Engineer: The target is a SnoaL-like domain-containing protein from Actinomycetes.

Target sequence: MTDDAVRRVFQSVDSFDPGEFVRLLADDATLVFGNAEPMTGREAIAAGLRAFFSTIGGLRHRIVRNWQVDADIIAETEVTYRRLDGKDVSVVAVSIWRTRDDGLITDYRIFVDLAPVYIV

Starting nanobody, numbered sequentially along the chain: QVQLVESGGGLVQPGGSLRLSCAASGFTFSRSMMTWVRQAPGKGPEWIAVIWGGGSRDRTDSTKGRFTISRDNAKNTLYLQMTSLKPEDTALYYCAKLVYVSPLQFREYRGPGTQVTVSS

A model of the two together, with the target as the first chain:
Amino acid sequence: MTDDAVRRVFQSVDSFDPGEFVRLLADDATLVFGNAEPMTGREAIAAGLRAFFSTIGGLRHRIVRNWQVDADIIAETEVTYRRLDGKDVSVVAVSIWRTRDDGLITDYRIFVDLAPVYIV
Amino acid sequence: QVQLVESGGGLVQPGGSLRLSCAASGFTFSRSMMTWVRQAPGKGPEWIAVIWGGGSRDRTDSTKGRFTISRDNAKNTLYLQMTSLKPEDTALYYCAKLVYVSPLQFREYRGPGTQVTVSS
């Protein structure tokens, strides 16, 4: 159950189409990426992710392990980013999201250091 | 100091083409991540595409493949080839150097911009 839910989330992100990811979110969901200002609502989140995706060539998550605590899901991943210069860079990341009773995500947070992706 | 000077804007009929240029100086252009940003009246800024120092290209879905970003590192020049122009493409277009700060946060160093007006 939890493993399938976590896999579905990262498959939607790995599709490289923010529209696929935001379909998993509540209409008023929030997303916080690192220390950036929160993005609220599907439209704002999709726009923010599209801007981010324009700086990379693709990404793929490998799920290392995950937990569920009440409505919160916590996932540790290794994320491989394709840089626009063709090089692949892998970093570790933690994502935490809260799931509403109807299965939609209301609060999504990503903890990651992306400096290795952008340093030459 | 980062200096960026855009040129090539102007008035063009719908369906027409324009090539914007951006002359860069005061930094190592060939190693810098660059973008074209447009701002239409009453709207927020929009990244059109991002290009890395290695010469890889990208473009946003908003142009549906009509705009192509490129660079010539020997000439320190960034380009935006625009085709099939529509009235909705009317905007101030500026080139910008992007410097990674943190996830979803890039510092922009931009030029004064060049106006593109698409009108019959």

Analyst: Every structure and binding effect discussed here is computed, with nothing measured.

Engineer: What does aspartate in place of the binder's Tyr100 do?

Analyst: Tyr100, in CDR3, lies against the target's Leu114, Ala115 and Tyr118 and hydrogen-bonds to the Leu114 backbone. The change is predicted to weaken binding. No reliable pose emerges, but a small, charged side chain probably covers this largely nonpolar helical patch poorly.

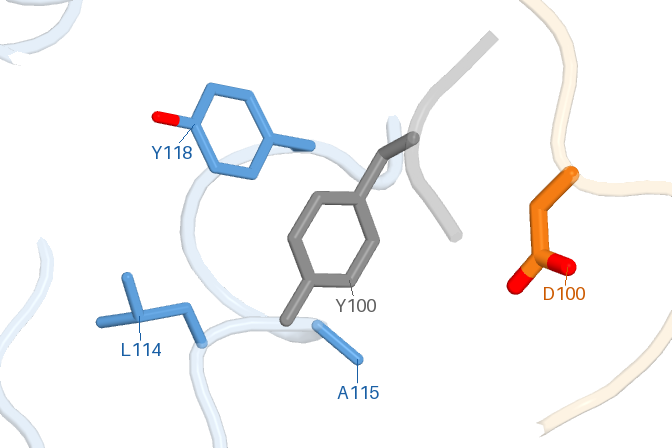
Aspartate (orange) in place of Tyr100 (gray), overlaid on the earlier pose, with target Leu114, Ala115 and Tyr118 in blue. The close-ups each come from a single predicted structure, whose polar contacts are dashed; some don't hold up in repeat predictions, and the text doesn't count them.

Engineer: And tryptophan in place of Ser56, with methionine in place of Phe106?

Analyst: Ser56, in CDR2, touches target Leu84 and hydrogen-bonds to its backbone, while Phe106, in CDR3, meets target Thr55 and Tyr118. The design ranks worse than the start. Its placement is uncertain, and neither change can be blamed individually.

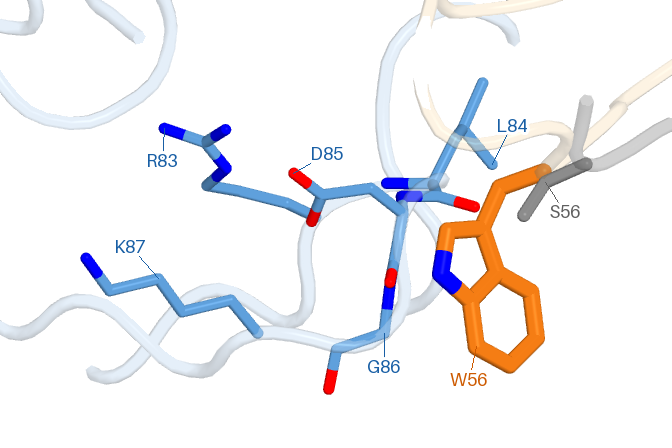
Tryptophan in place of Ser56, overlaid on the earlier pose near target Arg83, Leu84 and Asp85.

Engineer: What about just tryptophan's smaller relative, tyrosine, in place of Ser56?

Analyst: Replacing the serine beside target Leu84 this way gives a poorer predicted binder. The model cannot place it confidently, perhaps because a ring crowds that target loop.

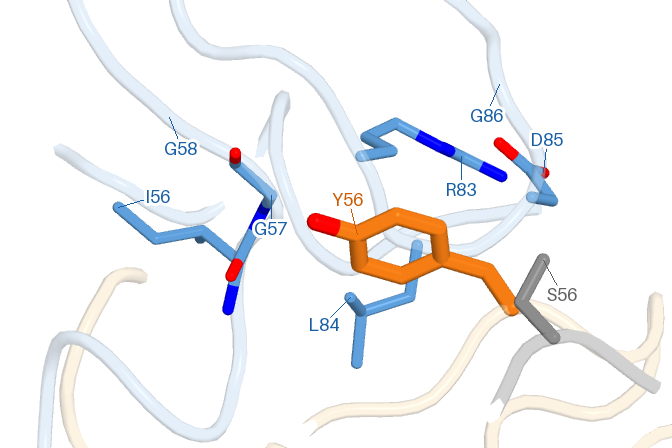
Tyrosine in place of Ser56, overlaid on the earlier pose near target Gly57, Arg83 and Leu84.

Engineer: How does asparagine in place of Tyr100 fare?

Analyst: Without the ring against target Leu114, Ala115 and Tyr118, the design scores below the start and has no dependable pose. Asparagine is neutral, so aspartate's charge is probably not the whole problem here.

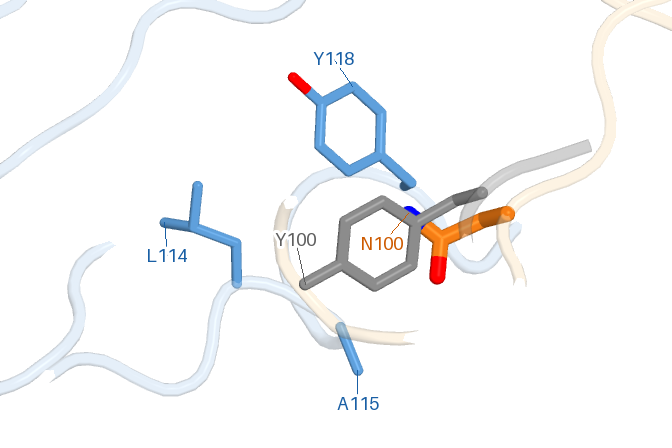
Asparagine in place of Tyr100, overlaid on the earlier pose beside target Leu114, Ala115 and Tyr118.

Engineer: What about glutamate in place of Gly54?

Analyst: This CDR2 glycine has no consistent target contact. The design ranks better and becomes the best design so far. Glu54 finds no steady partner either, but binder Met33 now reaches target Tyr118, and binder Leu104 reaches target Ala36. Meanwhile, framework Trp47 leaves target Ala51, and binder Trp52 loses its hydrogen bond to the target's Thr55 backbone. These mixed shifts do not clearly explain the gain.

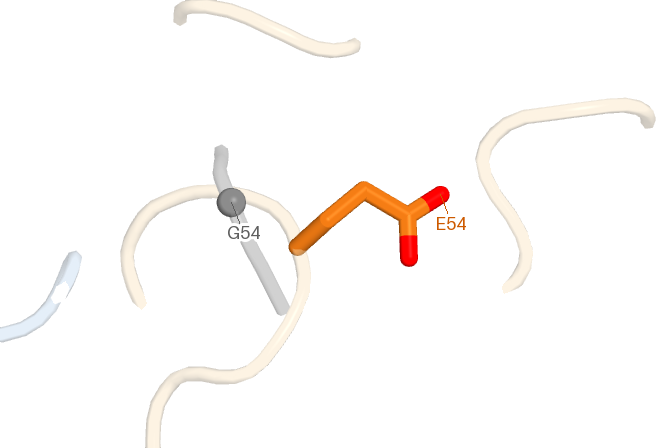
Glutamate in place of Gly54, with no target residue close enough to draw.

Engineer: Keeping Glu54, what does aspartate in place of Arg31 do?

Analyst: Arg31, in CDR1, rests against target Val120. The new design is far more likely to bind, by the model, so Asp31 carries forward. It touches the same valine, so the cause may be electrostatic, though the contacts do not establish that.

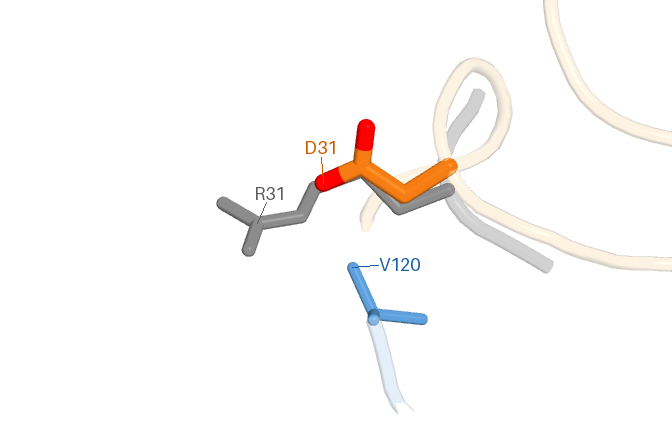
Aspartate in place of Arg31, beside target Val120.

Engineer: And phenylalanine in place of Tyr100?

Analyst: In the best design so far, the tyrosine still covers target Leu114, Ala115 and Tyr118. The change is predicted to weaken binding greatly, and no trustworthy pose results. Only the hydroxyl is removed, which suggests it matters, although the starting design's hydrogen bond is no longer evident even with tyrosine.

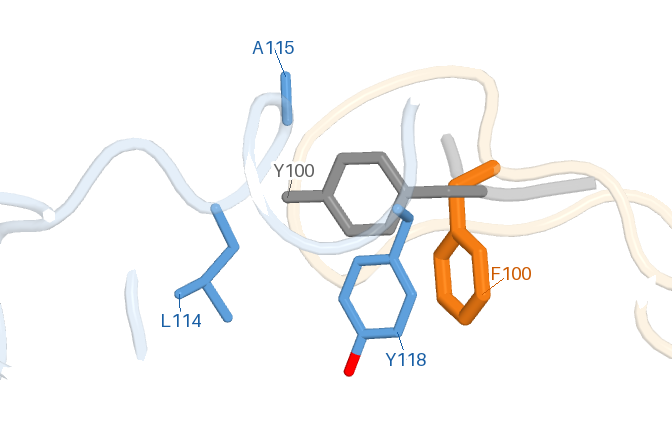
Phenylalanine in place of Tyr100, overlaid on the earlier pose beside target Leu114, Ala115 and Tyr118.

Engineer: What about tyrosine in place of Gly53, plus leucine in place of Pro103?

Analyst: Gly53, in CDR2, grazes target Asp85, and Pro103, in CDR3, sits against target Phe33, Gly34 and Leu114. The pair ranks far worse, with no settled binding position. Glycine and proline both shape loops, so either change could distort the binder.

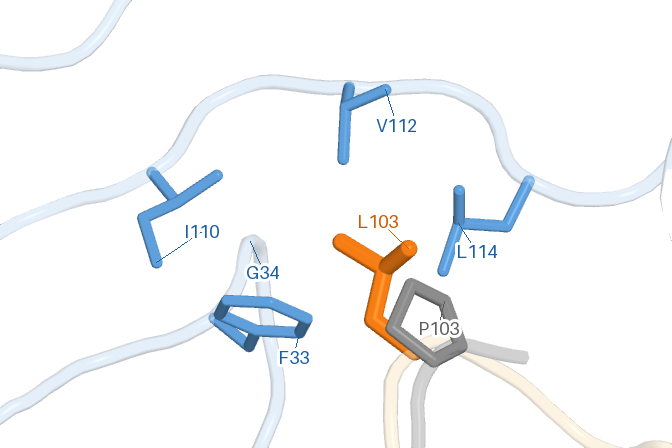
Leucine in place of Pro103, near target Phe33, Gly34 and Leu114.

Engineer: How does threonine in place of Gln105 fare?

Analyst: This CDR3 glutamine has no regular partner on the target. The design scores about level with the best design so far and is not kept. Threonine also lacks a partner, which probably explains the tolerance.

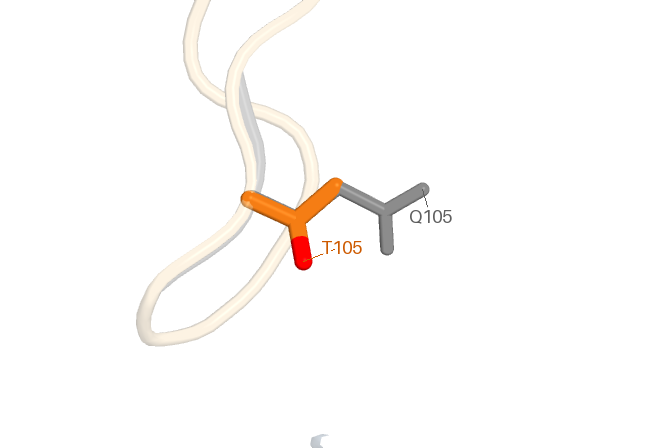
Threonine in place of Gln105, with no target residue near enough to show.

Engineer: And tryptophan in place of Tyr100, with valine in place of Leu104?

Analyst: Tyr100 meets target Leu114, Ala115 and Tyr118, while Leu104, also in CDR3, touches target Phe33, Ala36, Met39 and Phe52. This is a much poorer predicted binder, with an unresolved pose. The other results at binder position 100 make tryptophan a suspect, but neither change is isolated.

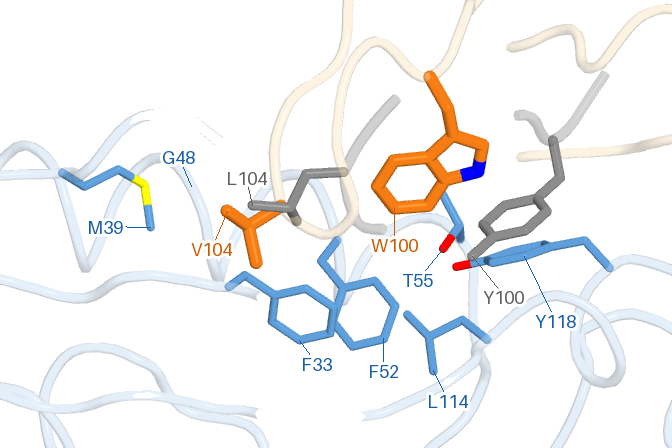
Tryptophan in place of Tyr100 and valine in place of Leu104, near target Phe33, Phe52, Leu114 and Tyr118.

Engineer: What does methionine in place of Leu104 do?

Analyst: The leucine occupies the nonpolar patch around target Phe33 and Phe52. The design ranks about the same, so leucine stays. Methionine keeps the same partners and adds target Gly48, while binder Pro103 loses target Gly34. The two hydrophobic side chains seem interchangeable here.

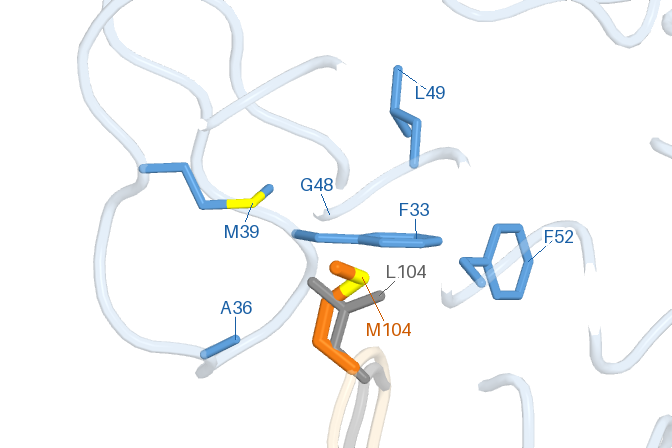
Methionine in place of Leu104, near target Phe33, Met39, Gly48 and Phe52.

Engineer: What about methionine in place of Asp31?

Analyst: Asp31 touches target Val120. The design scores far below the best design so far. Methionine only brushes that valine, although binder Trp52 gains target Val117 and binder Tyr100 gains target Ile119. That added packing apparently cannot make up for losing a short, acidic side chain.

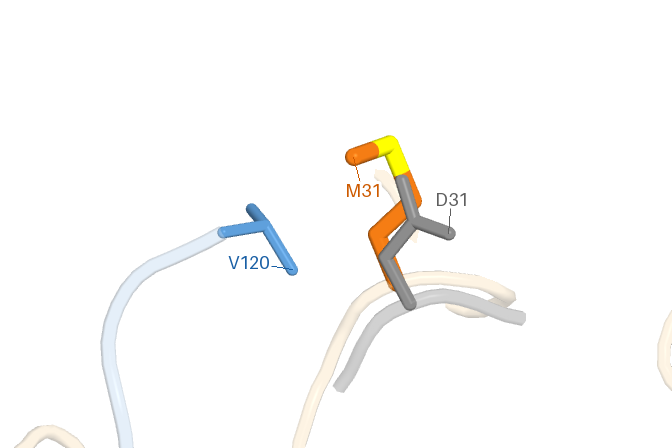
Methionine in place of Asp31, beside target Val120.

Engineer: And glutamate in place of Leu104, with threonine in place of Gln105?

Analyst: Leu104 contacts target Phe33, Ala36, Met39 and Phe52, while Gln105 has no steady contact. The pair is predicted to strengthen binding, and both changes carry forward. Glu104 retains only target Ala36, and Thr105 remains unengaged. Binder Gly55 gains a backbone hydrogen bond with target Leu84, binder Arg57 gains target Phe16 and Ser54, and binder Pro103 loses target Gly34. Since threonine alone makes little difference, glutamate probably drives the gain, perhaps by letting CDR2 settle closer.

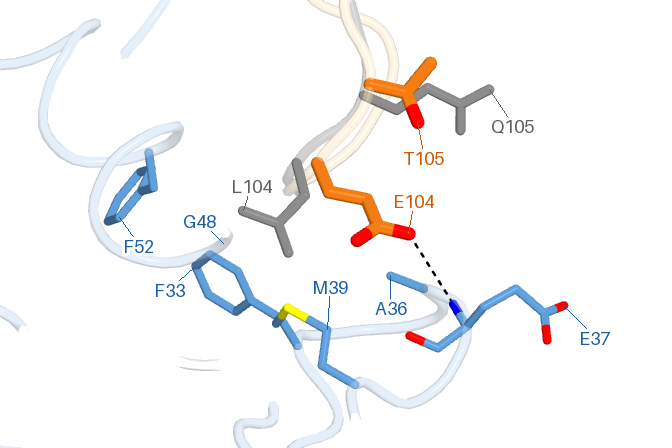
Glutamate in place of Leu104 and threonine in place of Gln105, near target Phe33, Ala36 and Met39.

Engineer: On that design, what does arginine in place of Asp31 do?

Analyst: The aspartate still sits against target Val120. Restoring arginine makes the design far less likely to bind, by the model. The valine contact persists, while binder Arg59 loses its hydrogen bond to target Ser54. Again, charge or size at binder position 31 seems more important than touching the valine.

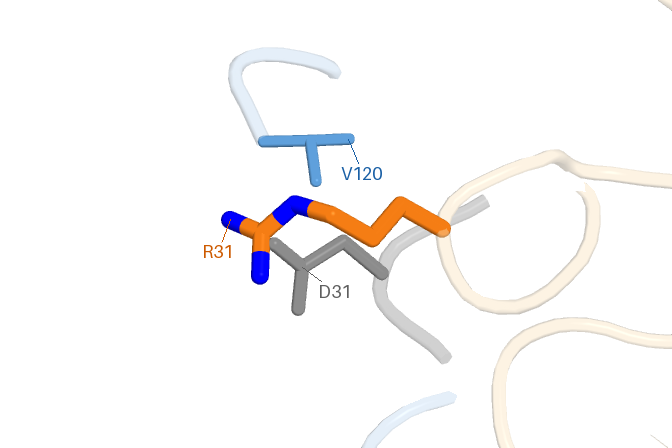
Arginine in place of Asp31, beside target Val120.

Engineer: How about tryptophan in place of Gly55?

Analyst: This CDR2 glycine hydrogen-bonds to target Leu84, backbone to backbone. The design ranks far worse and cannot be placed reliably. A bulky ring plausibly blocks the close approach that bond needs.

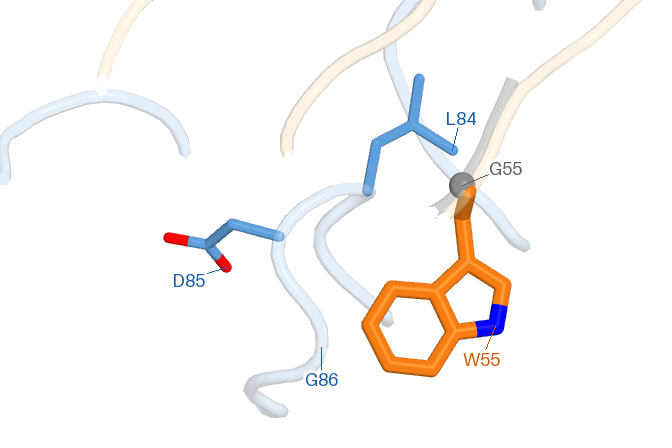
Tryptophan in place of Gly55, near target Leu84, Asp85 and Gly86.

Engineer: And arginine in place of Glu104?

Analyst: Glu104 touches only target Ala36. Predicted binding is essentially unchanged, so glutamate stays. Arginine reaches target Phe33, Ala36 and Met39 and hydrogen-bonds to the target's Glu37 backbone, while binder Arg59 loses its bond to target Ser54. Opposite charges fare alike, so negative charge is unlikely to explain glutamate's benefit.

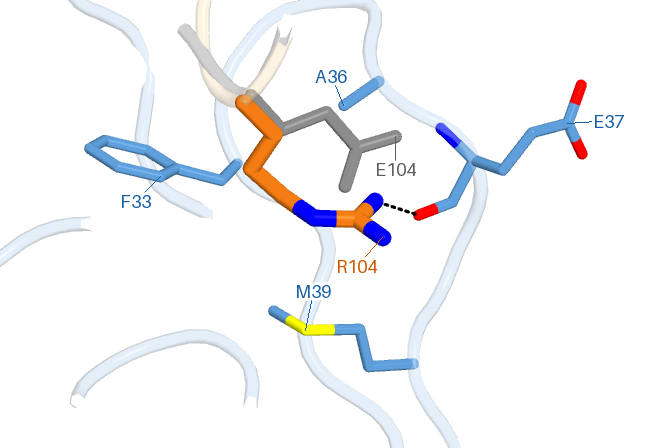
Arginine in place of Glu104, near target Phe33, Ala36, Glu37 and Met39.

Engineer: Which design is best overall?

Analyst: The one carrying Asp31, Glu54, Glu104 and Thr105. It ranks far better than the start, and its interface is predicted with confidence.

Its sequence: QVQLVESGGGLVQPGGSLRLSCAASGFTFSDSMMTWVRQAPGKGPEWIAVIWGEGSRDRTDSTKGRFTISRDNAKNTLYLQMTSLKPEDTALYYCAKLVYVSPETFREYRGPGTQVTVSS

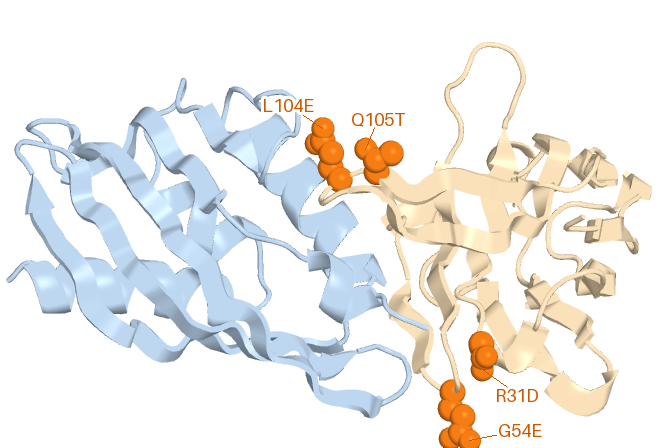
The whole final complex, with the target pale blue, the binder pale orange and side chains that differ from the start as orange spheres.

Engineer: What does this target want from a binder?

Analyst: The predictions favor tyrosine at binder position 100, against the target's helical Leu114, Ala115 and Tyr118, where even phenylalanine falls far short. Around it, binder Met33, Trp52 and Phe106 also meet target Tyr118, and binder Pro103 covers target Phe33 and Leu114, though their individual contributions are not isolated.

In CDR2, Trp52 and Gly55 form backbone hydrogen bonds with target Asp85 and Leu84 respectively, while the binder's Arg57 and Arg59 engage the helix around target Ser54. The predictions favor small residues at binder positions 55 and 56, so avoid aromatic bulk there.

They also favor aspartate strongly over arginine or methionine at binder position 31, and glutamate over glycine at 54, for reasons the contacts leave open. Position 104 appears to suit a long, charged side chain of either sign, and 105 accepts glutamine or threonine. Extra hydrophobic contact alone does not ensure a better predicted binder.